# Editing a nanobody against a PAAR domain protein

The surface covered by this nanobody is a patch of strands and adjoining loops on a PAAR domain-containing protein from Cupriavidus numazuensis.

Target sequence: MIAISAVERHCECPSIACEGDKLSSGGFIASGSDTMTILGRRVARVGDLVSCPLPGHGVNQLIEGSNMVTDNGKAVVMHGHRAACGCFVLAYGDHGVVL

Starting nanobody, numbered sequentially along its 121 residues: QVQLVESGGGSVQAGGSLRLSCAASGYTSSIALMAWFRQAPGKGDERVAVISIRGGSTNYADSVKGRFTISQDNAKNTVYLQMNSLKPEDTALYYCASYSLDRGGDLYDNWGQGTQVTVSS

Predicted complex (target, then binder):
Amino acid sequence: MIAISAVERHCECPSIACEGDKLSSGGFIASGSDTMTILGRRVARVGDLVSCPLPGHGVNQLIEGSNMVTDNGKAVVMHGHRAACGCFVLAYGDHGVVL
Amino acid sequence: QVQLVESGGGSVQAGGSLRLSCAASGYTSSIALMAWFRQAPGKGDERVAVISIRGGSTNYADSVKGRFTISQDNAKNTVYLQMNSLKPEDTALYYCASYSLDRGGDLYDNWGQGTQVTVSS
Repeated sequence: MIAISAVERHCECPSIACEGDKLSSGGFIASGSDTMTILGRRVARVGDLVSCPLPGHGVNQLIEGSNMVTDNGKAVVMHGHRAACGCFVLAYGDHGVVL
Repeated sequence: QVQLVESGGGSVQAGGSLRLSCAASGYTSSIALMAWFRQAPGKGDERVAVISIRGGSTNYADSVKGRFTISQDNAKNTVYLQMNSLKPEDTALYYCASYSLDRGGDLYDNWGQGTQVTVSS
């Protein structure tokens, strides 16, 4: 039996990205909303900063977000969305919960 | 303009600890990120640690994760790098950098001169 309840306990921010979440490169989302939080974590929006460690990537911005969810006119960023440098956001609740 | 001044470098035996400081002065109100980089002889620059000033989020290179801690004292416009369990491969010139929102560029826009850390076996 799959421990569905355990997965549900760990999916606090299943697809919405927040400040501190990782990029595929090992970088991270380095800014977030002053107004929208999920369980105390600041929600990431298009235009928020990332810091990517790959050569030539550096500090850049999130450029993809939800078509349906906004925060003060900025699209909310989700798992799999991209930064300008081409790296992808990894937004798993508690590190890669699968559901 | 922002000026960054590092301190706290020196020589230490393997397994030892050092704490580096980076004091920022000048027009510091727009600084969004502070970072520590290091350059070992014959190697390129490695980003060691980054802190988001407003949000407090941090990120570390895998080579130092669990051993180094970046922190900030906003009242002093200073970030620190606590370096524990030092290894000879940590020997490098350590320098700090800041990223300011006013510039809007892709690169860290202010750099310190650096402070040498030497770890002997």

On the target, F28, A30, L49 and V59 offer nonpolar surface, while E19, D34 and R42 supply charges. All three of the binder's variable loops (CDRs) touch this patch, and its framework residue R47 hydrogen-bonds to target S51.

All structures and changes in binding described here are computed rather than measured. Each candidate is built from the working design, the best so far, and compared with it. Edits are always in the binder, and target residues are identified as such.

## 1. V50I, S57G and Y99K

In CDR2, V50 and S57 rest against target F28, and S57 also hydrogen-bonds to target E19. In CDR3, Y99 covers target L49 and V59.

Compared with the starting design, these edits produce far looser predicted binding and are dropped. No reliable pose emerges. Losing the serine hydroxyl or placing a charge on nonpolar surface could be responsible, but the effects cannot be separated.

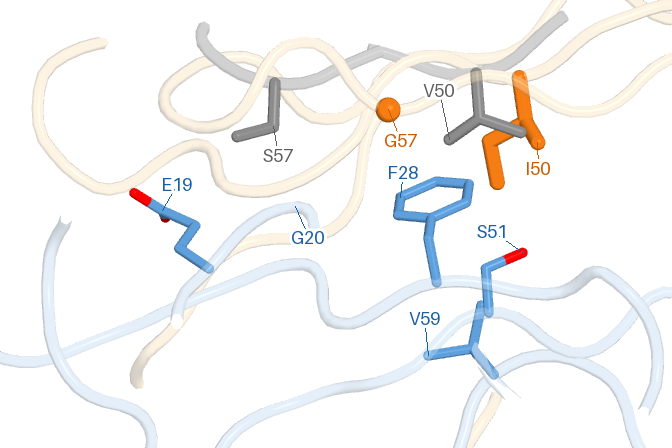
V50I and S57G near target E19, F28 and V59, with old side chains gray, new ones orange and target residues blue. Throughout, dashed lines are the polar contacts of just the one model drawn; the description keeps to bonds found in a majority of the models.

## 2. A32V

A32 in CDR1 only grazes target L49.

The A32V variant is predicted to perform on par with the working design, so alanine stays. Valine merely brushes target A30 and L49. The pose shifts, bringing L33 and S52 onto target F28 while V50 leaves it, and such exchanges may roughly cancel.

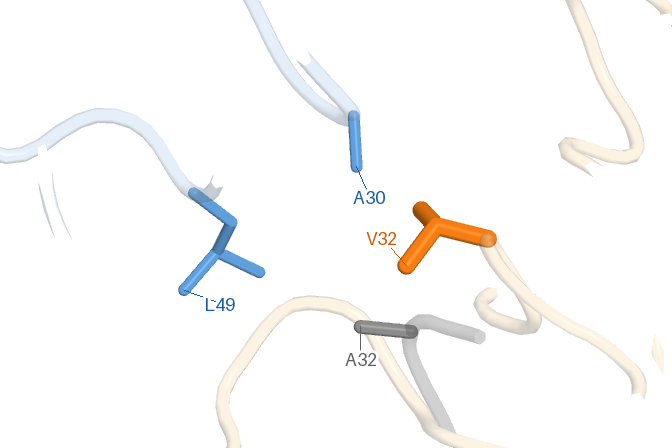
A32V beside target A30 and L49.

## 3. R54E, G55E and T58F

In CDR2, R54 forms a salt bridge with target D34 while lying near the like charge of target R42. G55 skims target E19 and R42, and T58 skims target F28.

The computed consequence is that binding worsens greatly, and the candidate is discarded. There is no dependable pose to inspect, though two new carboxylates near target E19 and D34 could be repelled.

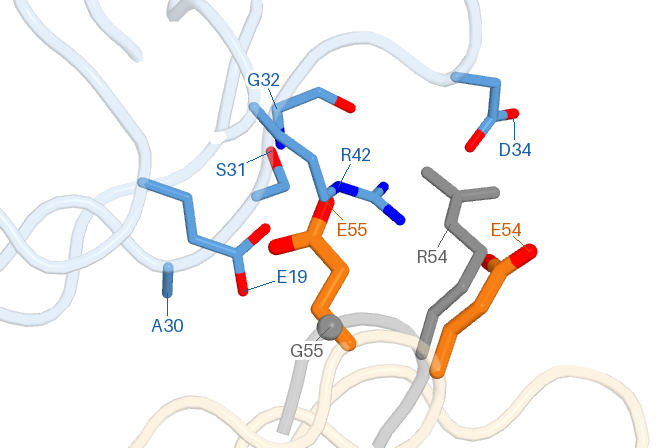
R54E and G55E laid onto the earlier design's pose, near target E19, D34 and R42.

## 4. L107R

L107 in CDR3 has no lasting contact with the target.

With L107R in place, the binder is expected to bind less well, so the working design stands. The complex cannot be modelled with confidence, and the contacts do not explain the loss.

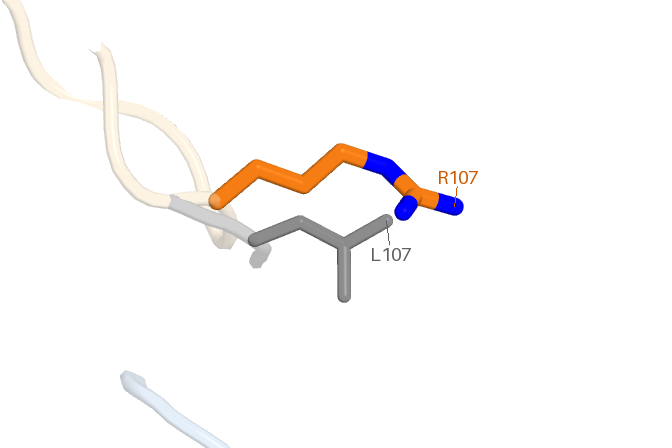
L107R, with no target residue close enough to be drawn.

## 5. Y99D, L101M and Y108G

These CDR3 residues cover a nonpolar pair on the target: L101 touches target L49, Y108 touches target V59, and Y99 touches both.

The edits produce much weaker predicted binding than the working design and are not kept. No trustworthy pose is found. Removing two aromatic rings and adding an acid probably leaves this surface poorly matched.

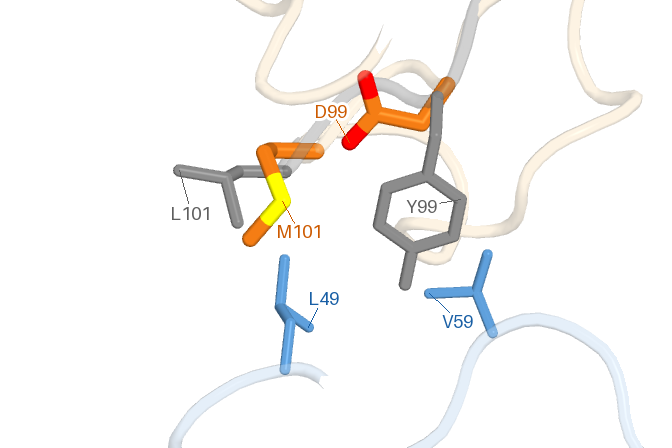
Y99D and L101M placed on the earlier design's pose, beside target L49 and V59.

## 6. S57N

S57 in CDR2 lies against target E19 and F28, hydrogen-bonding to the glutamate.

The S57N variant performs better in the prediction and becomes the working design. Asparagine stays on target F28, joined by L33 and S52 as the pose shifts. R54 switches its salt bridge from target D34 to target E19, while positions 52 and 57 lose their hydrogen bonds to the target. Fuller packing around the aromatic ring may outweigh those losses.

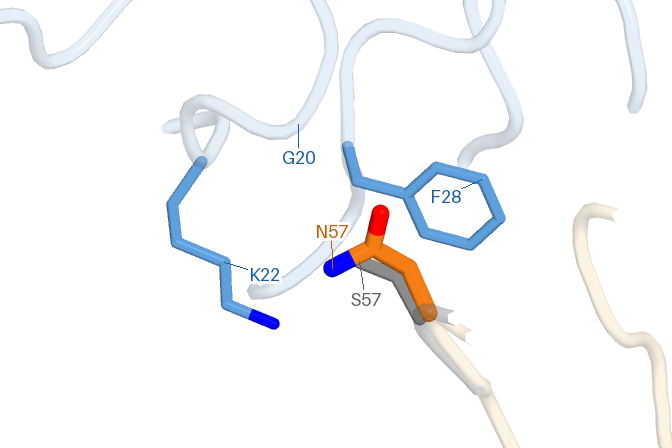
S57N near target G20, K22 and F28, with the old binder laid onto the new pose.

## 7. Y99I, R103S and G105D

In CDR3, Y99 spans target L49 and V59, R103 has no regular partner, and G105 lightly touches target V59.

Here modelled binding improves, and all three edits are carried forward. I99 retains target V59, S103 remains free, and D105 grazes target L49 and Q61. Elsewhere, D106 settles against target V59 and N60, and N59 hydrogen-bonds to target S51. A smaller nonpolar residue at 99 may let the loop sit closer, although no single edit can take the credit.

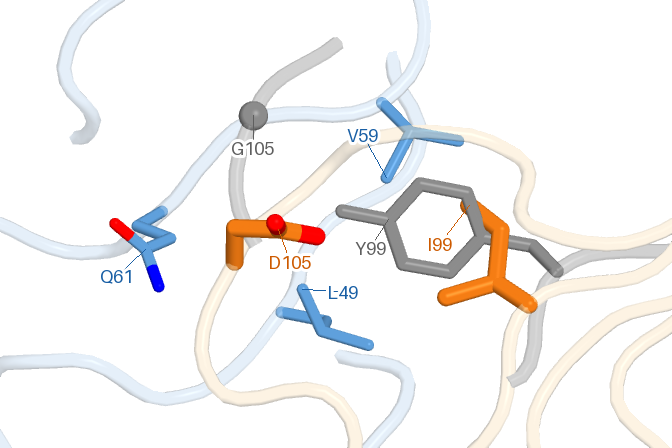
Y99I and G105D with target L49, V59 and Q61.

## 8. S30N, A32N, G55V and D106N

S30 in CDR1 and G55 in CDR2 lack stable target contacts. A32 brushes target A30 and L49, and D106 in CDR3 leans on target V59 and N60.

With these edits in place, the binder is predicted to bind worse, and the candidate is set aside. Yet N32 and N106 hydrogen-bond to the backbone of target A30 and V59, respectively, and V55 meets target E19, while N30 stays free. These added contacts leave the decline unexplained.

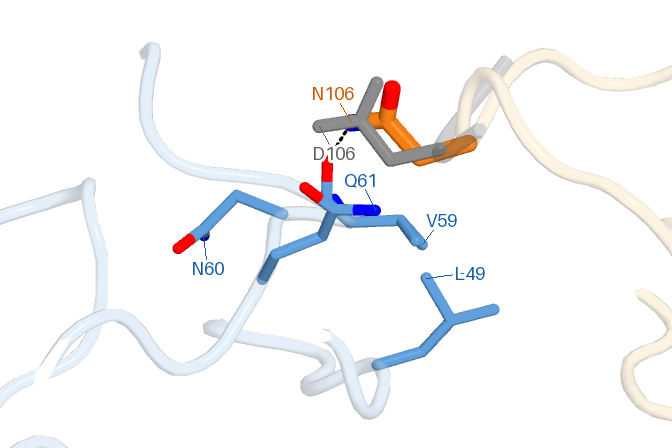
D106N among target L49, V59, N60 and Q61.

## 9. A32K, G55V, L107R and Y108E

A32 in CDR1 just reaches target A30 and L49. Neither G55 in CDR2 nor L107 in CDR3 holds a contact, while Y108 rests on target V59.

Together the edits produce tighter predicted binding, and all four enter the working design. K32 lies along target S31 and L49, and V55 against target E19 and G20. E108 lets go of target V59, while R107 packs there and hydrogen-bonds to its backbone. D105 gains a salt bridge with target K74, and L101 packs against target L49, though D106 loses its packing.

L107R alone was unfavorable in candidate 4, so its effect probably depends on its surroundings, perhaps including the room vacated by Y108.

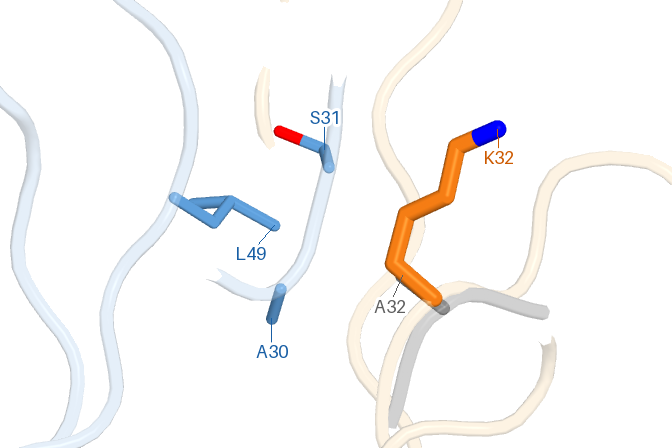
A32K beside target A30, S31 and L49.

## 10. L33G, N57D, I99L and L101K

L33 in CDR1 bridges target F28, A30 and V59. N57 touches target F28, I99 target V59, and L101 target L49.

This variant is predicted to perform far worse than the working design and is dropped. It yields no convincing pose. Deleting a central leucine side chain and introducing charges beside nonpolar residues are both plausible causes.

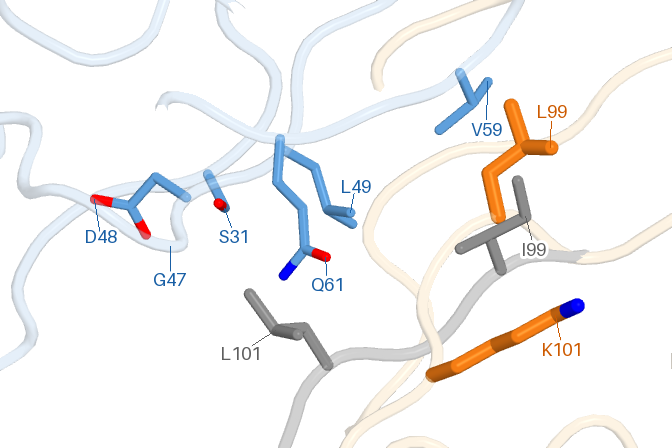
L101K and I99L overlaid on the earlier design's pose, near target D48, L49 and V59.

## 11. K32R, S52P and R54Y

K32 contacts target S31 and L49, and S52 in CDR2 contacts target F28 and A30. R54 pairs with target E19 while lying against target R42.

Computed binding worsens sharply, so none of these edits is kept. R32 gains a salt bridge with target D34 but leaves target L49. P52 keeps the serine's partners, and Y54 retains only target R42. L33 also comes off target F28 and A30. The new ion pair apparently cannot repay the loss of both the old one and this central packing.

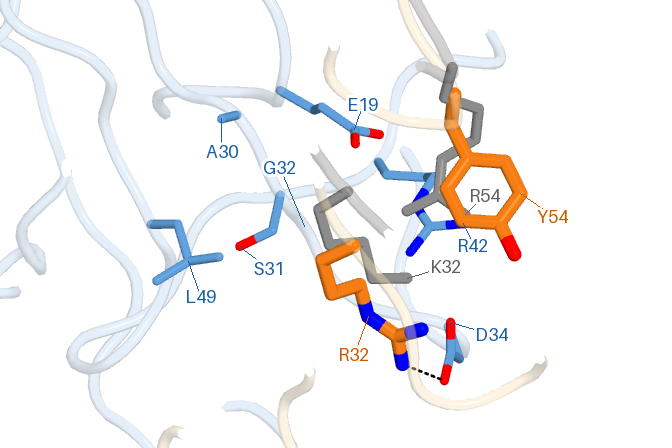
K32R and R54Y with target E19, S31, D34, R42 and L49.

## 12. T58V

T58 in CDR2 makes only glancing contact with target F28.

With T58V in place, the binder is expected to bind about the same, and threonine stays. Valine touches that ring just as lightly, while R47 gains contact with target G58. Swapping a hydroxyl for a methyl probably matters little at so peripheral a position.

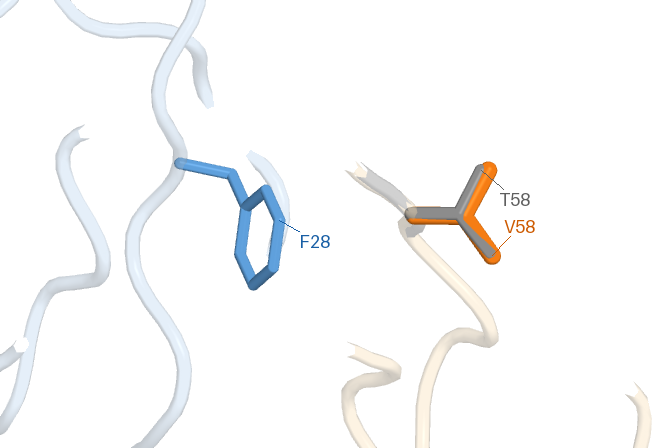
T58V next to target F28.

## 13. V55N, N59M, L101R and R107Y

V55 sits on target E19 and G20, and L101 on target L49. N59 hydrogen-bonds to the backbone of target G26 and touches target F28 and P53. R107 both packs against and hydrogen-bonds to target V59.

Relative to the working design, the edits produce far looser modelled binding and are discarded. The pose is uncertain. Methionine cannot replace the hydrogen bonding of an amide, and arginine may suit target L49 poorly, but neither effect is isolated.

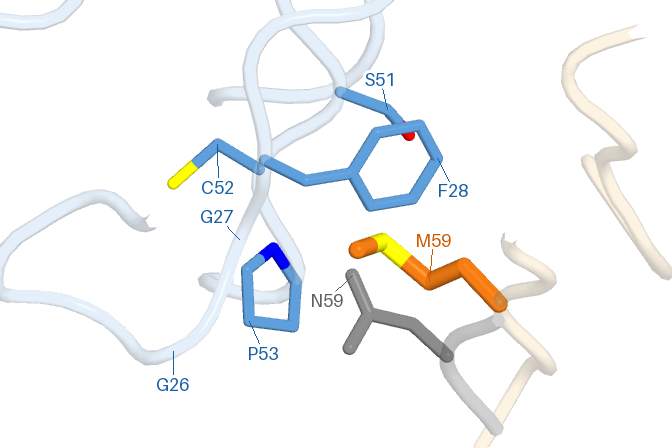
N59M near target G26, F28, S51 and P53.

## 14. S52T, R54N and D105A

S52 packs against target F28 and A30. R54 in CDR2 and D105 in CDR3 form salt bridges with target E19 and K74, respectively.

The variant performs far worse in the prediction, leaving the working design unchanged. T52 preserves the packing, but N54 scarcely reaches target E19 and R42, and A105 loses contact. N59 also loses its hydrogen bond to target G26. Removing both salt bridges is a likely cause.

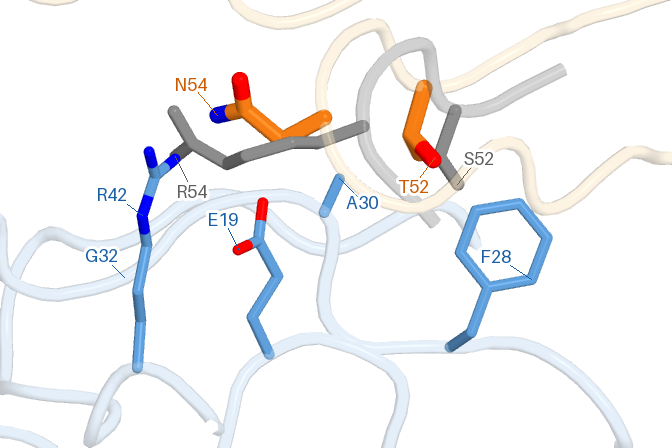
R54N and S52T with target E19, F28, A30 and R42.

## 15. L33M, R54E, V55T and N57P

L33 covers target F28, A30 and V59. In CDR2, R54 pairs with target E19, V55 touches target E19 and G20, and N57 meets target F28.

Predicted binding falls steeply, and the candidate is rejected. No pose is reliable. As in candidate 3, R54E would put an acid near target E19, and proline could also distort the loop.

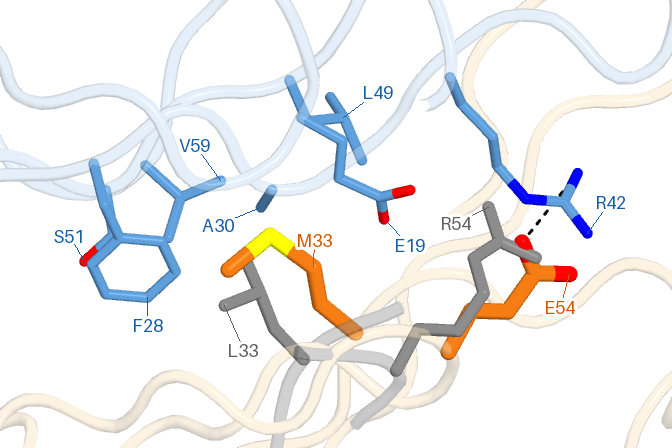
L33M and R54E near target E19, F28, A30, R42 and V59.

## 16. L33N, N57G and I99L

L33 shares target F28 with N57 and target V59 with I99, and also touches target A30.

With these edits, the binder is expected to bind far more weakly, so they are dropped. Its placement on the target is unresolved. A polar residue at 33 and no side chain at 57 may strip packing from target F28, though I99L could contribute too.

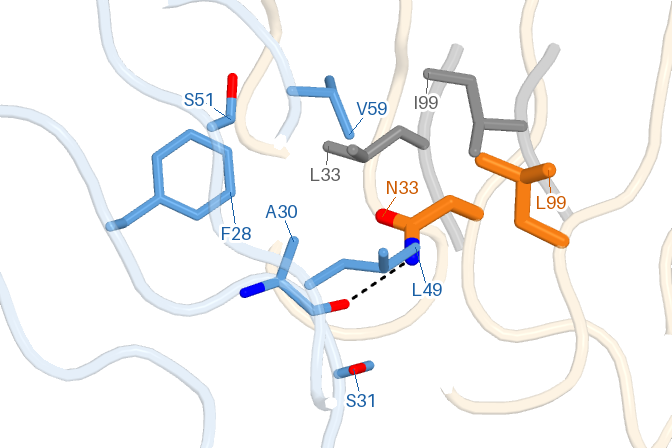
L33N and I99L with target F28, A30, L49 and V59.

## 17. N57Q, N59T and I99V

N57 and N59 both contact target F28, with N59 also reaching target P53 and the backbone of target G26. I99 rests on target V59.

These edits produce much looser predicted binding than the working design and are not adopted. Q57 gains hydrogen bonds to target G20 and K22, and V99 touches target L49 and V59. However, T59 keeps only target F28, and R47 loses its hydrogen bond to target S51. The lost interactions may be worth more than the new ones.

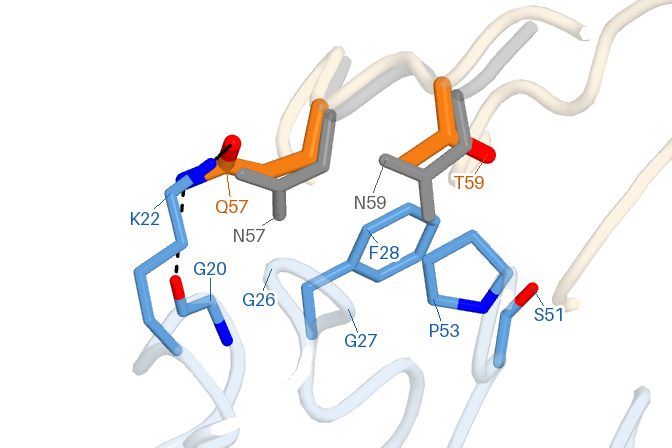
N59T and N57Q among target G20, K22, G26, F28 and P53.

## 18. K32L

K32 in CDR1 lies against target S31 and L49.

The K32L variant is predicted to perform on par with the working design, which keeps its lysine. Leucine only skims target E19, A30, S31 and L49, while N57 gains a hydrogen bond to the backbone of target G20. A positive charge at 32 therefore seems dispensable.

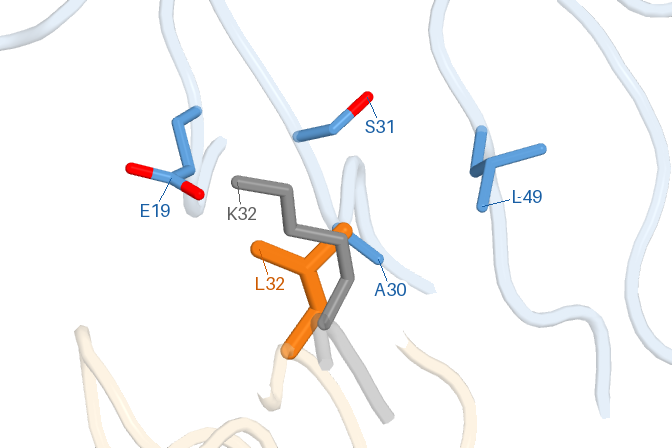
K32L near target E19, A30, S31 and L49.

## The final design

Candidate 9 is the best overall, with far better predicted binding than the start and a confidently modelled interface. It carries A32K, G55V, S57N, Y99I, R103S, G105D, L107R and Y108E.

Final sequence: QVQLVESGGGSVQAGGSLRLSCAASGYTSSIKLMAWFRQAPGKGDERVAVISIRVGNTNYADSVKGRFTISQDNAKNTVYLQMNSLKPEDTALYYCASISLDSGDDREDNWGQGTQVTVSS

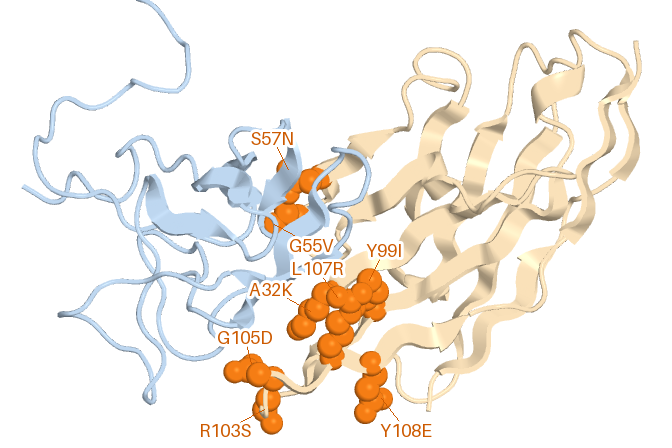
The whole final complex, with the target pale blue, the binder pale orange and side chains that differ from the start as orange spheres.

## What this target wants from a binder

The predictions favor a nonpolar center: L33 across target F28, A30 and V59, I99 on target V59, and L101 on target L49. Compact side chains at V50, S52, N57 and N59 surround target F28. Only S57N shows a predicted benefit on its own, and the other gains belong to groups of edits.

Around that center, they favor complementary charges, with R54 facing target E19 and D105 facing target K74, plus a small nonpolar V55 on target E19 and G20. Hydrogen bonds complete the modelled interface, from N59 to target G26, R107 to target V59, and R47 to target S51 and C52. Arginine at 107 appears to suit only some surroundings, while position 32 tolerates valine or leucine and position 58 tolerates valine.

The predictions disfavor combinations that put charges at 99 or 101, replace L33 or R54, or give up the amide at 59. They also caution against choosing a candidate for its new hydrogen bonds alone, since several candidates gain them while predicted binding declines.